Side-chain swaps in a minibinder against a nucleotidyltransferase substrate binding protein

The site on this nucleotidyltransferase substrate binding protein from Eubacteriales posed a problem of mixed chemistry. Its helices carried aliphatic side chains and glycines among glutamates and lysines, so a binder had to cover nonpolar surface while accommodating nearby charges. Structures and outcomes alike were computed rather than measured, with each change in binding reflecting how a structure prediction model rated that variant's interface.

Target sequence: MKKIENFCNCLAVLAKADFSLAGENEIYRTGIIGEFNLTFELAWKALKAILEKDGVQGSETGSARDILKLAFRVGFLKEEQVWILMLKKRNLATHIYNEEEIEEMLLLIRESFLPAFESLKELFLRKQEEIEKDEQGL

Starting binder: MSEIKKIIIDYVKENPDTPYLFLFEQQPILYEQGIISSKQLSKVANAFVKVVLKFLDEQDDDDDDQ

Computed backbone of the complex, before any changes:
Amino acid sequence: MKKIENFCNCLAVLAKADFSLAGENEIYRTGIIGEFNLTFELAWKALKAILEKDGVQGSETGSARDILKLAFRVGFLKEEQVWILMLKKRNLATHIYNEEEIEEMLLLIRESFLPAFESLKELFLRKQEEIEKDEQGL
Amino acid sequence: MSEIKKIIIDYVKENPDTPYLFLFEQQPILYEQGIISSKQLSKVANAFVKVVLKFLDEQDDDDDDQ
Repeated sequence: MKKIENFCNCLAVLAKADFSLAGENEIYRTGIIGEFNLTFELAWKALKAILEKDGVQGSETGSARDILKLAFRVGFLKEEQVWILMLKKRNLATHIYNEEEIEEMLLLIRESFLPAFESLKELFLRKQEEIEKDEQGL
Repeated sequence: MSEIKKIIIDYVKENPDTPYLFLFEQQPILYEQGIISSKQLSKVANAFVKVVLKFLDEQDDDDDDQ
């Protein structure tokens, strides 16, 4: 599934970032935040596609918030407070942050959001394997 | 279309396999050249997300979730 590949590729870029340099480099830190925002968008769009393929009711319409709630209900996501915080931070991404807010965002991405994305990647890779077996008639 | 959005669109067309690298590979160059400024960095990041999402969605037309 292309949506899974896109998420995994974007996550790899974010995961390779050197967060220890971000506090000193304004361009690099905004790059990390931008990659997080893209990764989050790809995450919920891939979730939506998987929920639809699994025949989950209510998956064909809705916002990122609606898709995340549905994913929690069916057990695809476990860390609800982390994902709700991502949604809040994504909705605030267009404003100039002060230095304390930027530091907080970088810590959240590194310590909370990246691990949650990596856990979701594991689900996606299992679902991708299931899709490939179905296409082969296995 | 803004100048920033056009710059990002041109980048993803020239780098269709690695559009995700714009912020780390191209944005620093544009900043050094004075094409973008510190005040524009958040706008650039937001345009990046929008442009790349649209680009990836257009490549995946047959998998559209309508």

The 66-residue binder met the target through its second and third helices and the loop preceding the second. Each trial applied its swaps to the incumbent, the best design so far, and was compared with it.

Trial 1. S38Y and L56I, both in the binder's third helix, were predicted to be harmful. Ser38 had hydrogen-bonded to target Glu26, whereas tyrosine only leaned against it. Leu56 had touched target Asn6 and Leu42, and isoleucine reached Asn6 alone. Contacts also shifted elsewhere, and neither swap could be singled out.

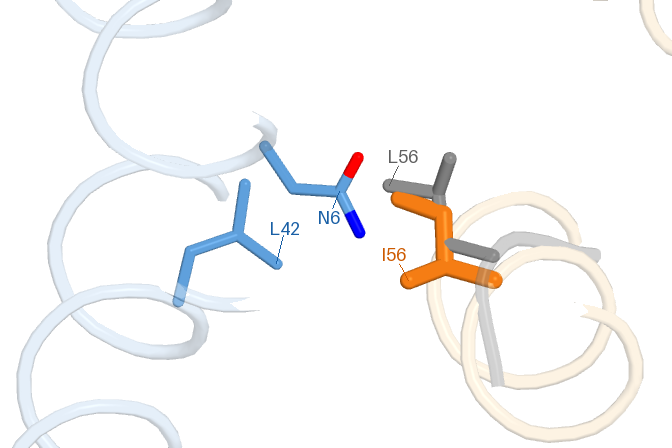
L56I beside target Asn6 and Leu42, with the old side chain gray, the new one orange and target residues blue. Throughout, dashed lines are the polar contacts of just the one model drawn; the discussion ignores those that don't recur across predictions.

Trial 2. The prediction for F24R with F48M was harmful. Phe24, in the second helix, had lain against target Val13, Ala17, Tyr28, Gly31, Ile32 and Glu35. Arginine instead made a salt bridge to Glu35 and a hydrogen bond to the Val13 backbone, possibly a poor exchange for broad nonpolar burial. In the third helix, Met48 kept target Leu38 but lost Glu35.

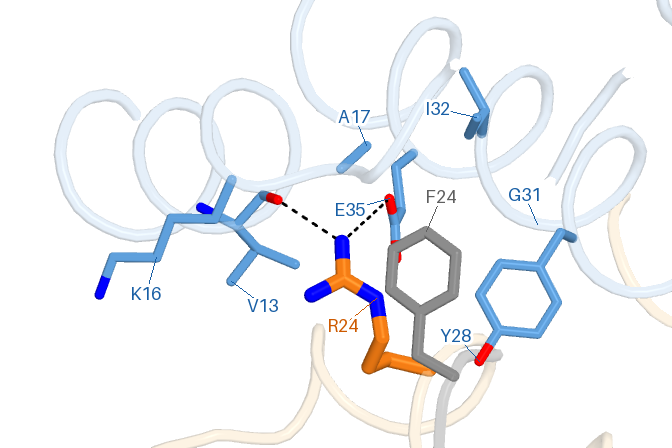
F24R among target Val13, Ala17, Tyr28, Gly31, Ile32 and Glu35.

Trial 3. L23Q, Q27E, P28M and N46H were predicted to be very harmful. In the incumbent, Leu23 covered target Gly31 and Gly34, Gln27 and Pro28 met target Ile27, and Asn46 touched target Thr94. The variant could not be placed reliably, so its contacts offered no explanation.

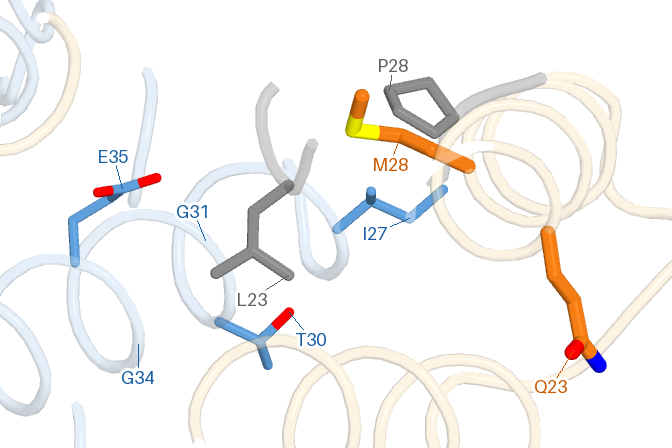
L23Q and P28M, overlaid on the earlier design's pose, near target Ile27, Gly31 and Gly34.

Trial 4. P28V with D63L also came out as strongly harmful in prediction. Pro28 had rested on target Ile27, while Asp63, in the binder's tail, had no lasting partner. The new binding arrangement was uncertain. Removing proline may have altered the second helix's local shape, but that swap was not tested alone.

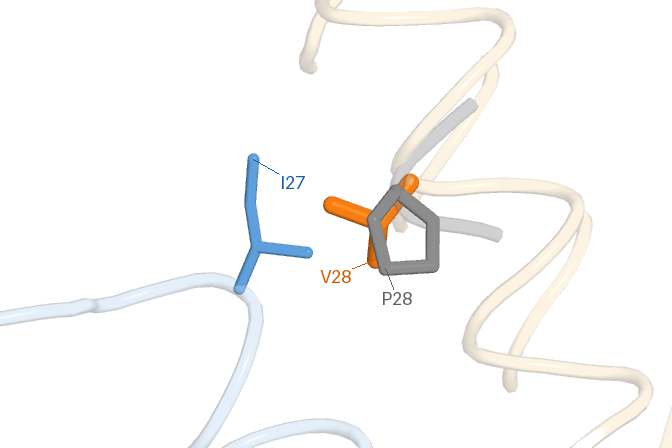
P28V next to target Ile27.

Trial 5. Y31W and V52P were predicted to be severely harmful. Tyr31 had contacted target Ile27 and Val52 target Leu38, and no dependable pose emerged for the variant. Proline lacks the backbone hydrogen-bond donor that a helix uses, so it may have disrupted the third helix.

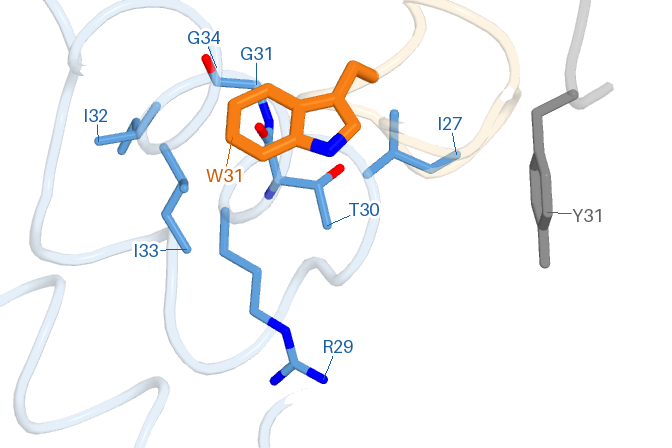
Y31W, overlaid on the earlier design's pose, near target Ile27, Thr30 and Gly31.

Trial 6. For Y20M with Y31D, the predicted effect was large and harmful. The binder's loop residue Tyr20 had covered target Asn9, Cys10 and Val13, and methionine gave up Asn9. Asp31 only grazed target Ile27, which binder Pro28 also left. Carboxylate is a poor partner for isoleucine, and new contacts elsewhere apparently did not compensate.

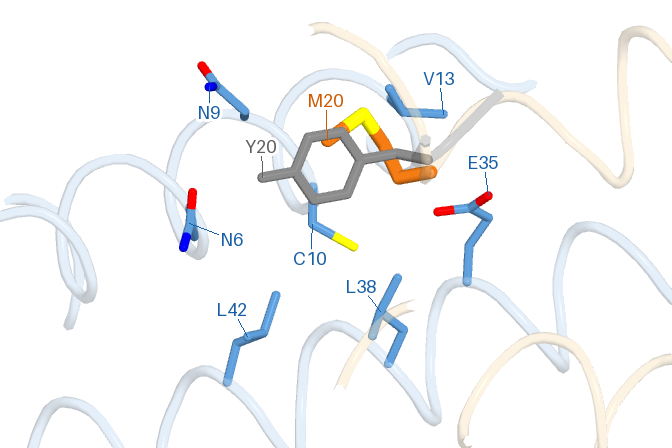
Y20M near target Asn9, Cys10 and Val13.

Trial 7. Together, Y20L, Q27Y, A45M and F48K were predicted to be very harmful. They removed rings from target Val13 and Leu38, put one where Gln27 had met target Ile27, and enlarged Ala45, which had skimmed target Thr30 and Gly34. Crowding or a buried lysine charge was plausible, but the pose was too uncertain to tell.

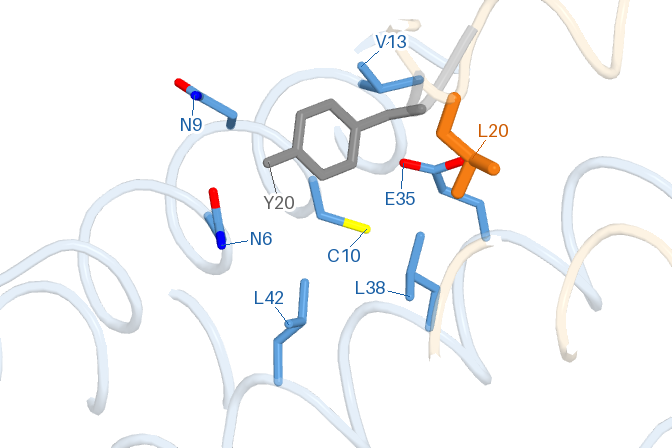
Y20L near target Asn9, Cys10, Val13 and Leu38.

Trial 8. F24L, L41D, D60Q and D63Y were predicted to be strongly harmful. Leu24 kept most of the phenylalanine's partners but lost target Val13. Leu41 had spanned target Glu26, Ile27 and Thr30, whereas aspartate lay on Thr30 with its charge near Glu26, probably repelling it. Gln60 forfeited a salt bridge to target Lys3, and position 63 stayed unengaged.

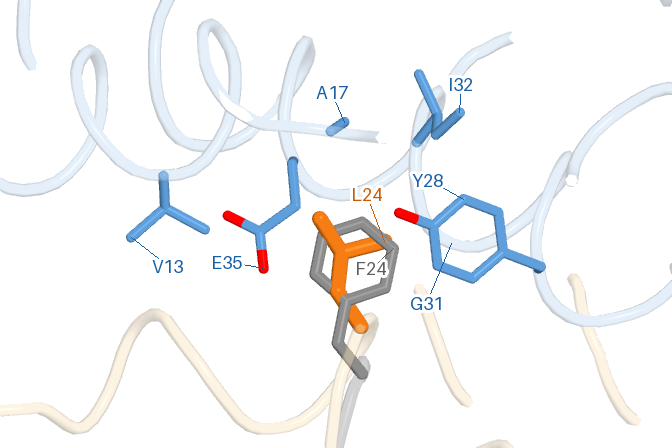
F24L among target Val13, Ala17, Tyr28 and Ile32.

Trial 9. A harmful prediction followed V52R and L56A. In the third helix, Arg52 retained the valine's contact with target Leu38 and added a hydrogen bond to target Asn6, while Ala56 largely withdrew from target Asn6 and Leu42. Binder Tyr20 gained contacts with all three, so the contacts gave no clear cause.

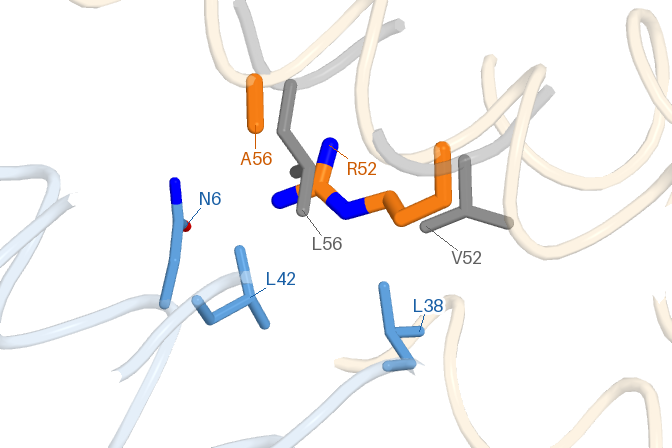
V52R and L56A beside target Asn6, Leu38 and Leu42.

Trial 10. L23F, Y31L, N46T and V52Q were predicted to be very harmful. Phe23 added target Glu35 to the glycines that leucine had covered, Leu31 kept target Ile27, and Thr46 loosened from target Thr94. Gln52 still met target Leu38, but binder Phe48 lost both Leu38 and Glu35. That loss, with a polar amide now against leucine, may have contributed.

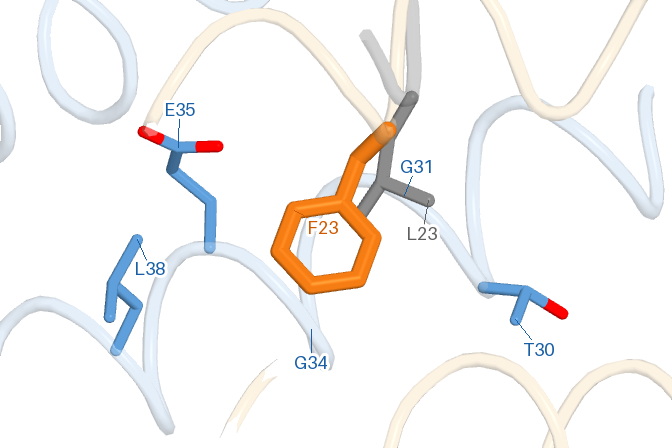
L23F near target Gly31, Gly34 and Glu35.

Trial 11. S42F with F48Y was predicted to be helpful, and this variant replaced the starting design as the incumbent. Ser42, in the third helix, had only brushed target His95, whereas phenylalanine reached target Thr30, Ile33, Tyr97 and Ile102. Tyr48 preserved the ring's contacts with target Glu35 and Leu38 and added a hydrogen bond to Glu35. Covering a largely unused nonpolar patch was a plausible benefit, though the swaps were not separated.

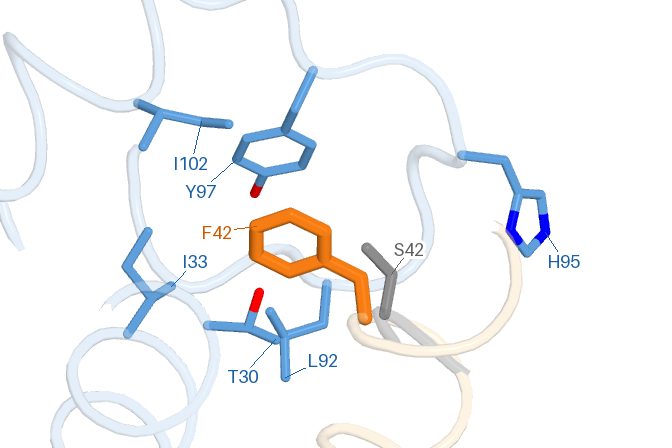
S42F among target Thr30, Ile33, His95, Tyr97 and Ile102.

Trial 12. Against the new incumbent, Y20Q, F24I, L41Q and V49W were predicted to be harmful. Gln20 lost target Cys10 and Leu38, and Ile24 traded the phenylalanine's broad footprint for faint contact with target Val13 and Ala17. Gln41 gained a hydrogen bond to target Glu26, and Trp49 extended from target Leu38 onto Gly34, Asn37 and Glu41. These gains seemingly failed to offset the missing rings at 20 and 24.

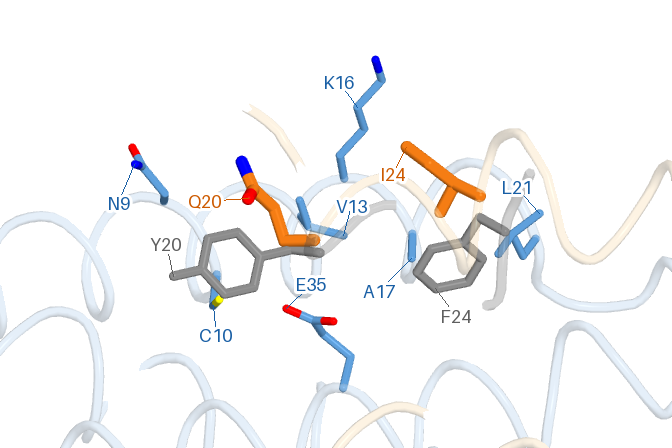
Y20Q and F24I near target Asn9, Cys10, Val13 and Ala17.

Trial 13. The modelled effect of L21V, Y31N, L41Y and L53E was harmful. The first three kept their target partners: Val13 for Val21, Ile27 for Asn31, and Glu26, Ile27 and Thr30 for Tyr41. Glu53 formed a salt bridge with target Lys45, but abandoned target Leu38 and Leu42 and sat near target Glu41. Lost nonpolar contact and repulsion may have outweighed the bridge.

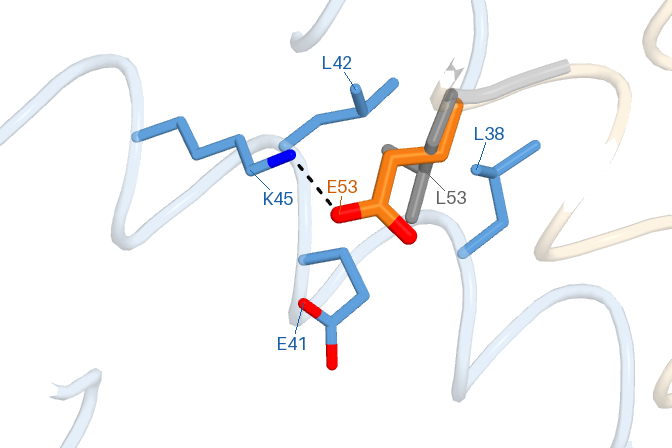
L53E among target Leu38, Glu41, Leu42 and Lys45.

Trial 14. N46D and L56N were predicted to be harmless but no improvement, so the incumbent stood. Asn46 had by now no stable partner, and aspartate touched target Ala93. Asn56 scarcely reached target Asn6 and Leu42, while binder Tyr20 picked up Leu42. This suggested that Leu56 was dispensable here, and cautioned against blaming trials 1 and 9 on its loss alone.

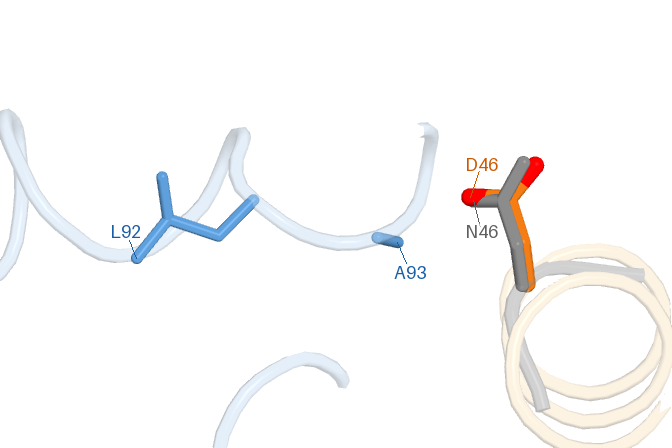
N46D beside target Leu92 and Ala93.

Trial 15. D17E with Q27R had a neutral predicted effect and was not kept. Loop position 17 stayed off the interface. Gln27 had only grazed target Ile27 in the incumbent, whereas arginine hydrogen-bonded to its backbone and to target Thr30. Binder Ser38 meanwhile lost its bond to target Glu26. The new bonds may merely have repaid the cost of displacing water.

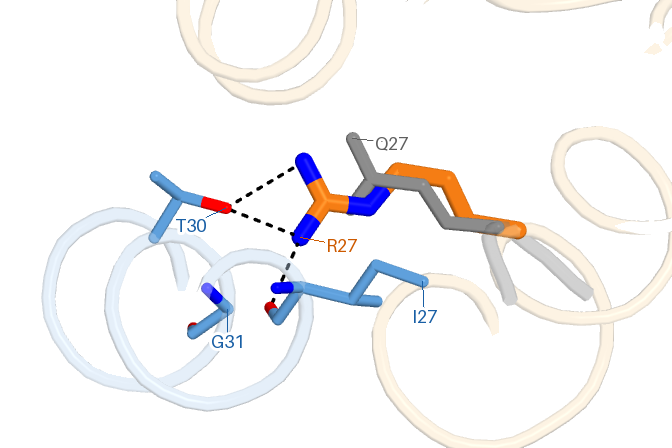
Q27R beside target Ile27, Thr30 and Gly31.

Trial 16. P16S, T18N, Q27L and L41A were predicted to be helpful, and all were carried forward. Loop positions 16 and 18 had no lasting target contact before or after. Leu27 settled against target Ile27, a nonpolar match, while Ala41 kept target Thr30 and withdrew from Glu26 and Ile27. Binder Tyr20 gained target Leu42, and binder Leu23 gained target Glu35. Binder Ser38 and Tyr48 lost their hydrogen bonds to the target, so better nonpolar fit was a plausible cause, though no swap was isolated.

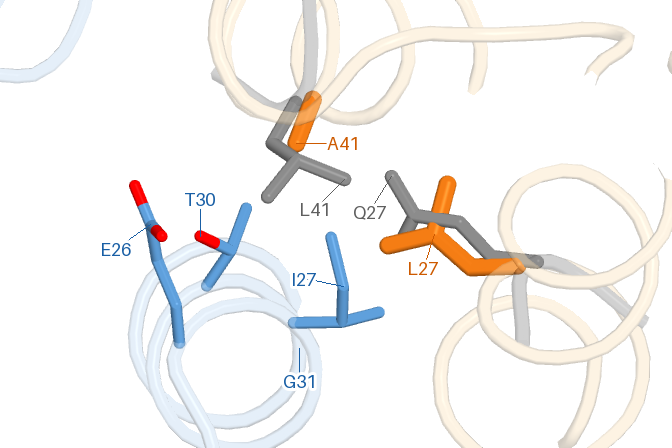
L41A and Q27L near target Glu26, Ile27, Thr30 and Gly31.

The best design came from trial 16 and carried P16S, T18N, Q27L, L41A, S42F and F48Y. It was predicted to bind better than the start, with a confidently modelled interface.

Final binder: MSEIKKIIIDYVKENSDNPYLFLFEQLPILYEQGIISSKQAFKVANAYVKVVLKFLDEQDDDDDDQ

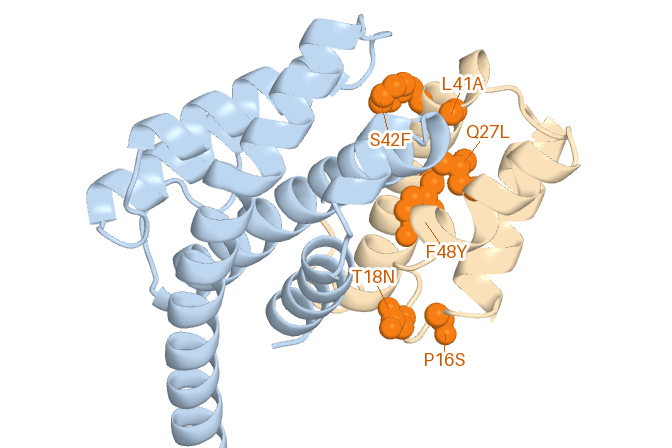
The final complex, with the target pale blue, the binder pale orange and side chains that differ from the start as orange spheres.

The predictions favored broad nonpolar coverage, although every trial combined swaps, so preferences at single positions remained inferences. Binder aromatics appeared to carry the interface: Tyr20 across target Cys10, Val13 and Leu38, Phe24 against target Val13, Tyr28 and Ile32, Phe42 on target Thr30, Ile33 and Tyr97, and a ring at 48 on target Leu38. Around them, the favored design placed Leu23 over the target's glycines, Leu27, Pro28 and Tyr31 around target Ile27, and the aliphatic Val49, Val52 and Leu53 around target Leu38. A small alanine sufficed at binder position 41.

The predictions disfavored variants that removed the rings at binder positions 20, 24, 31 or 48, replaced Pro28, put proline or a polar side chain at 52, or brought carboxylates near target Glu26 or Glu41. They gave little reason to trade nonpolar contact for extra hydrogen bonds or salt bridges.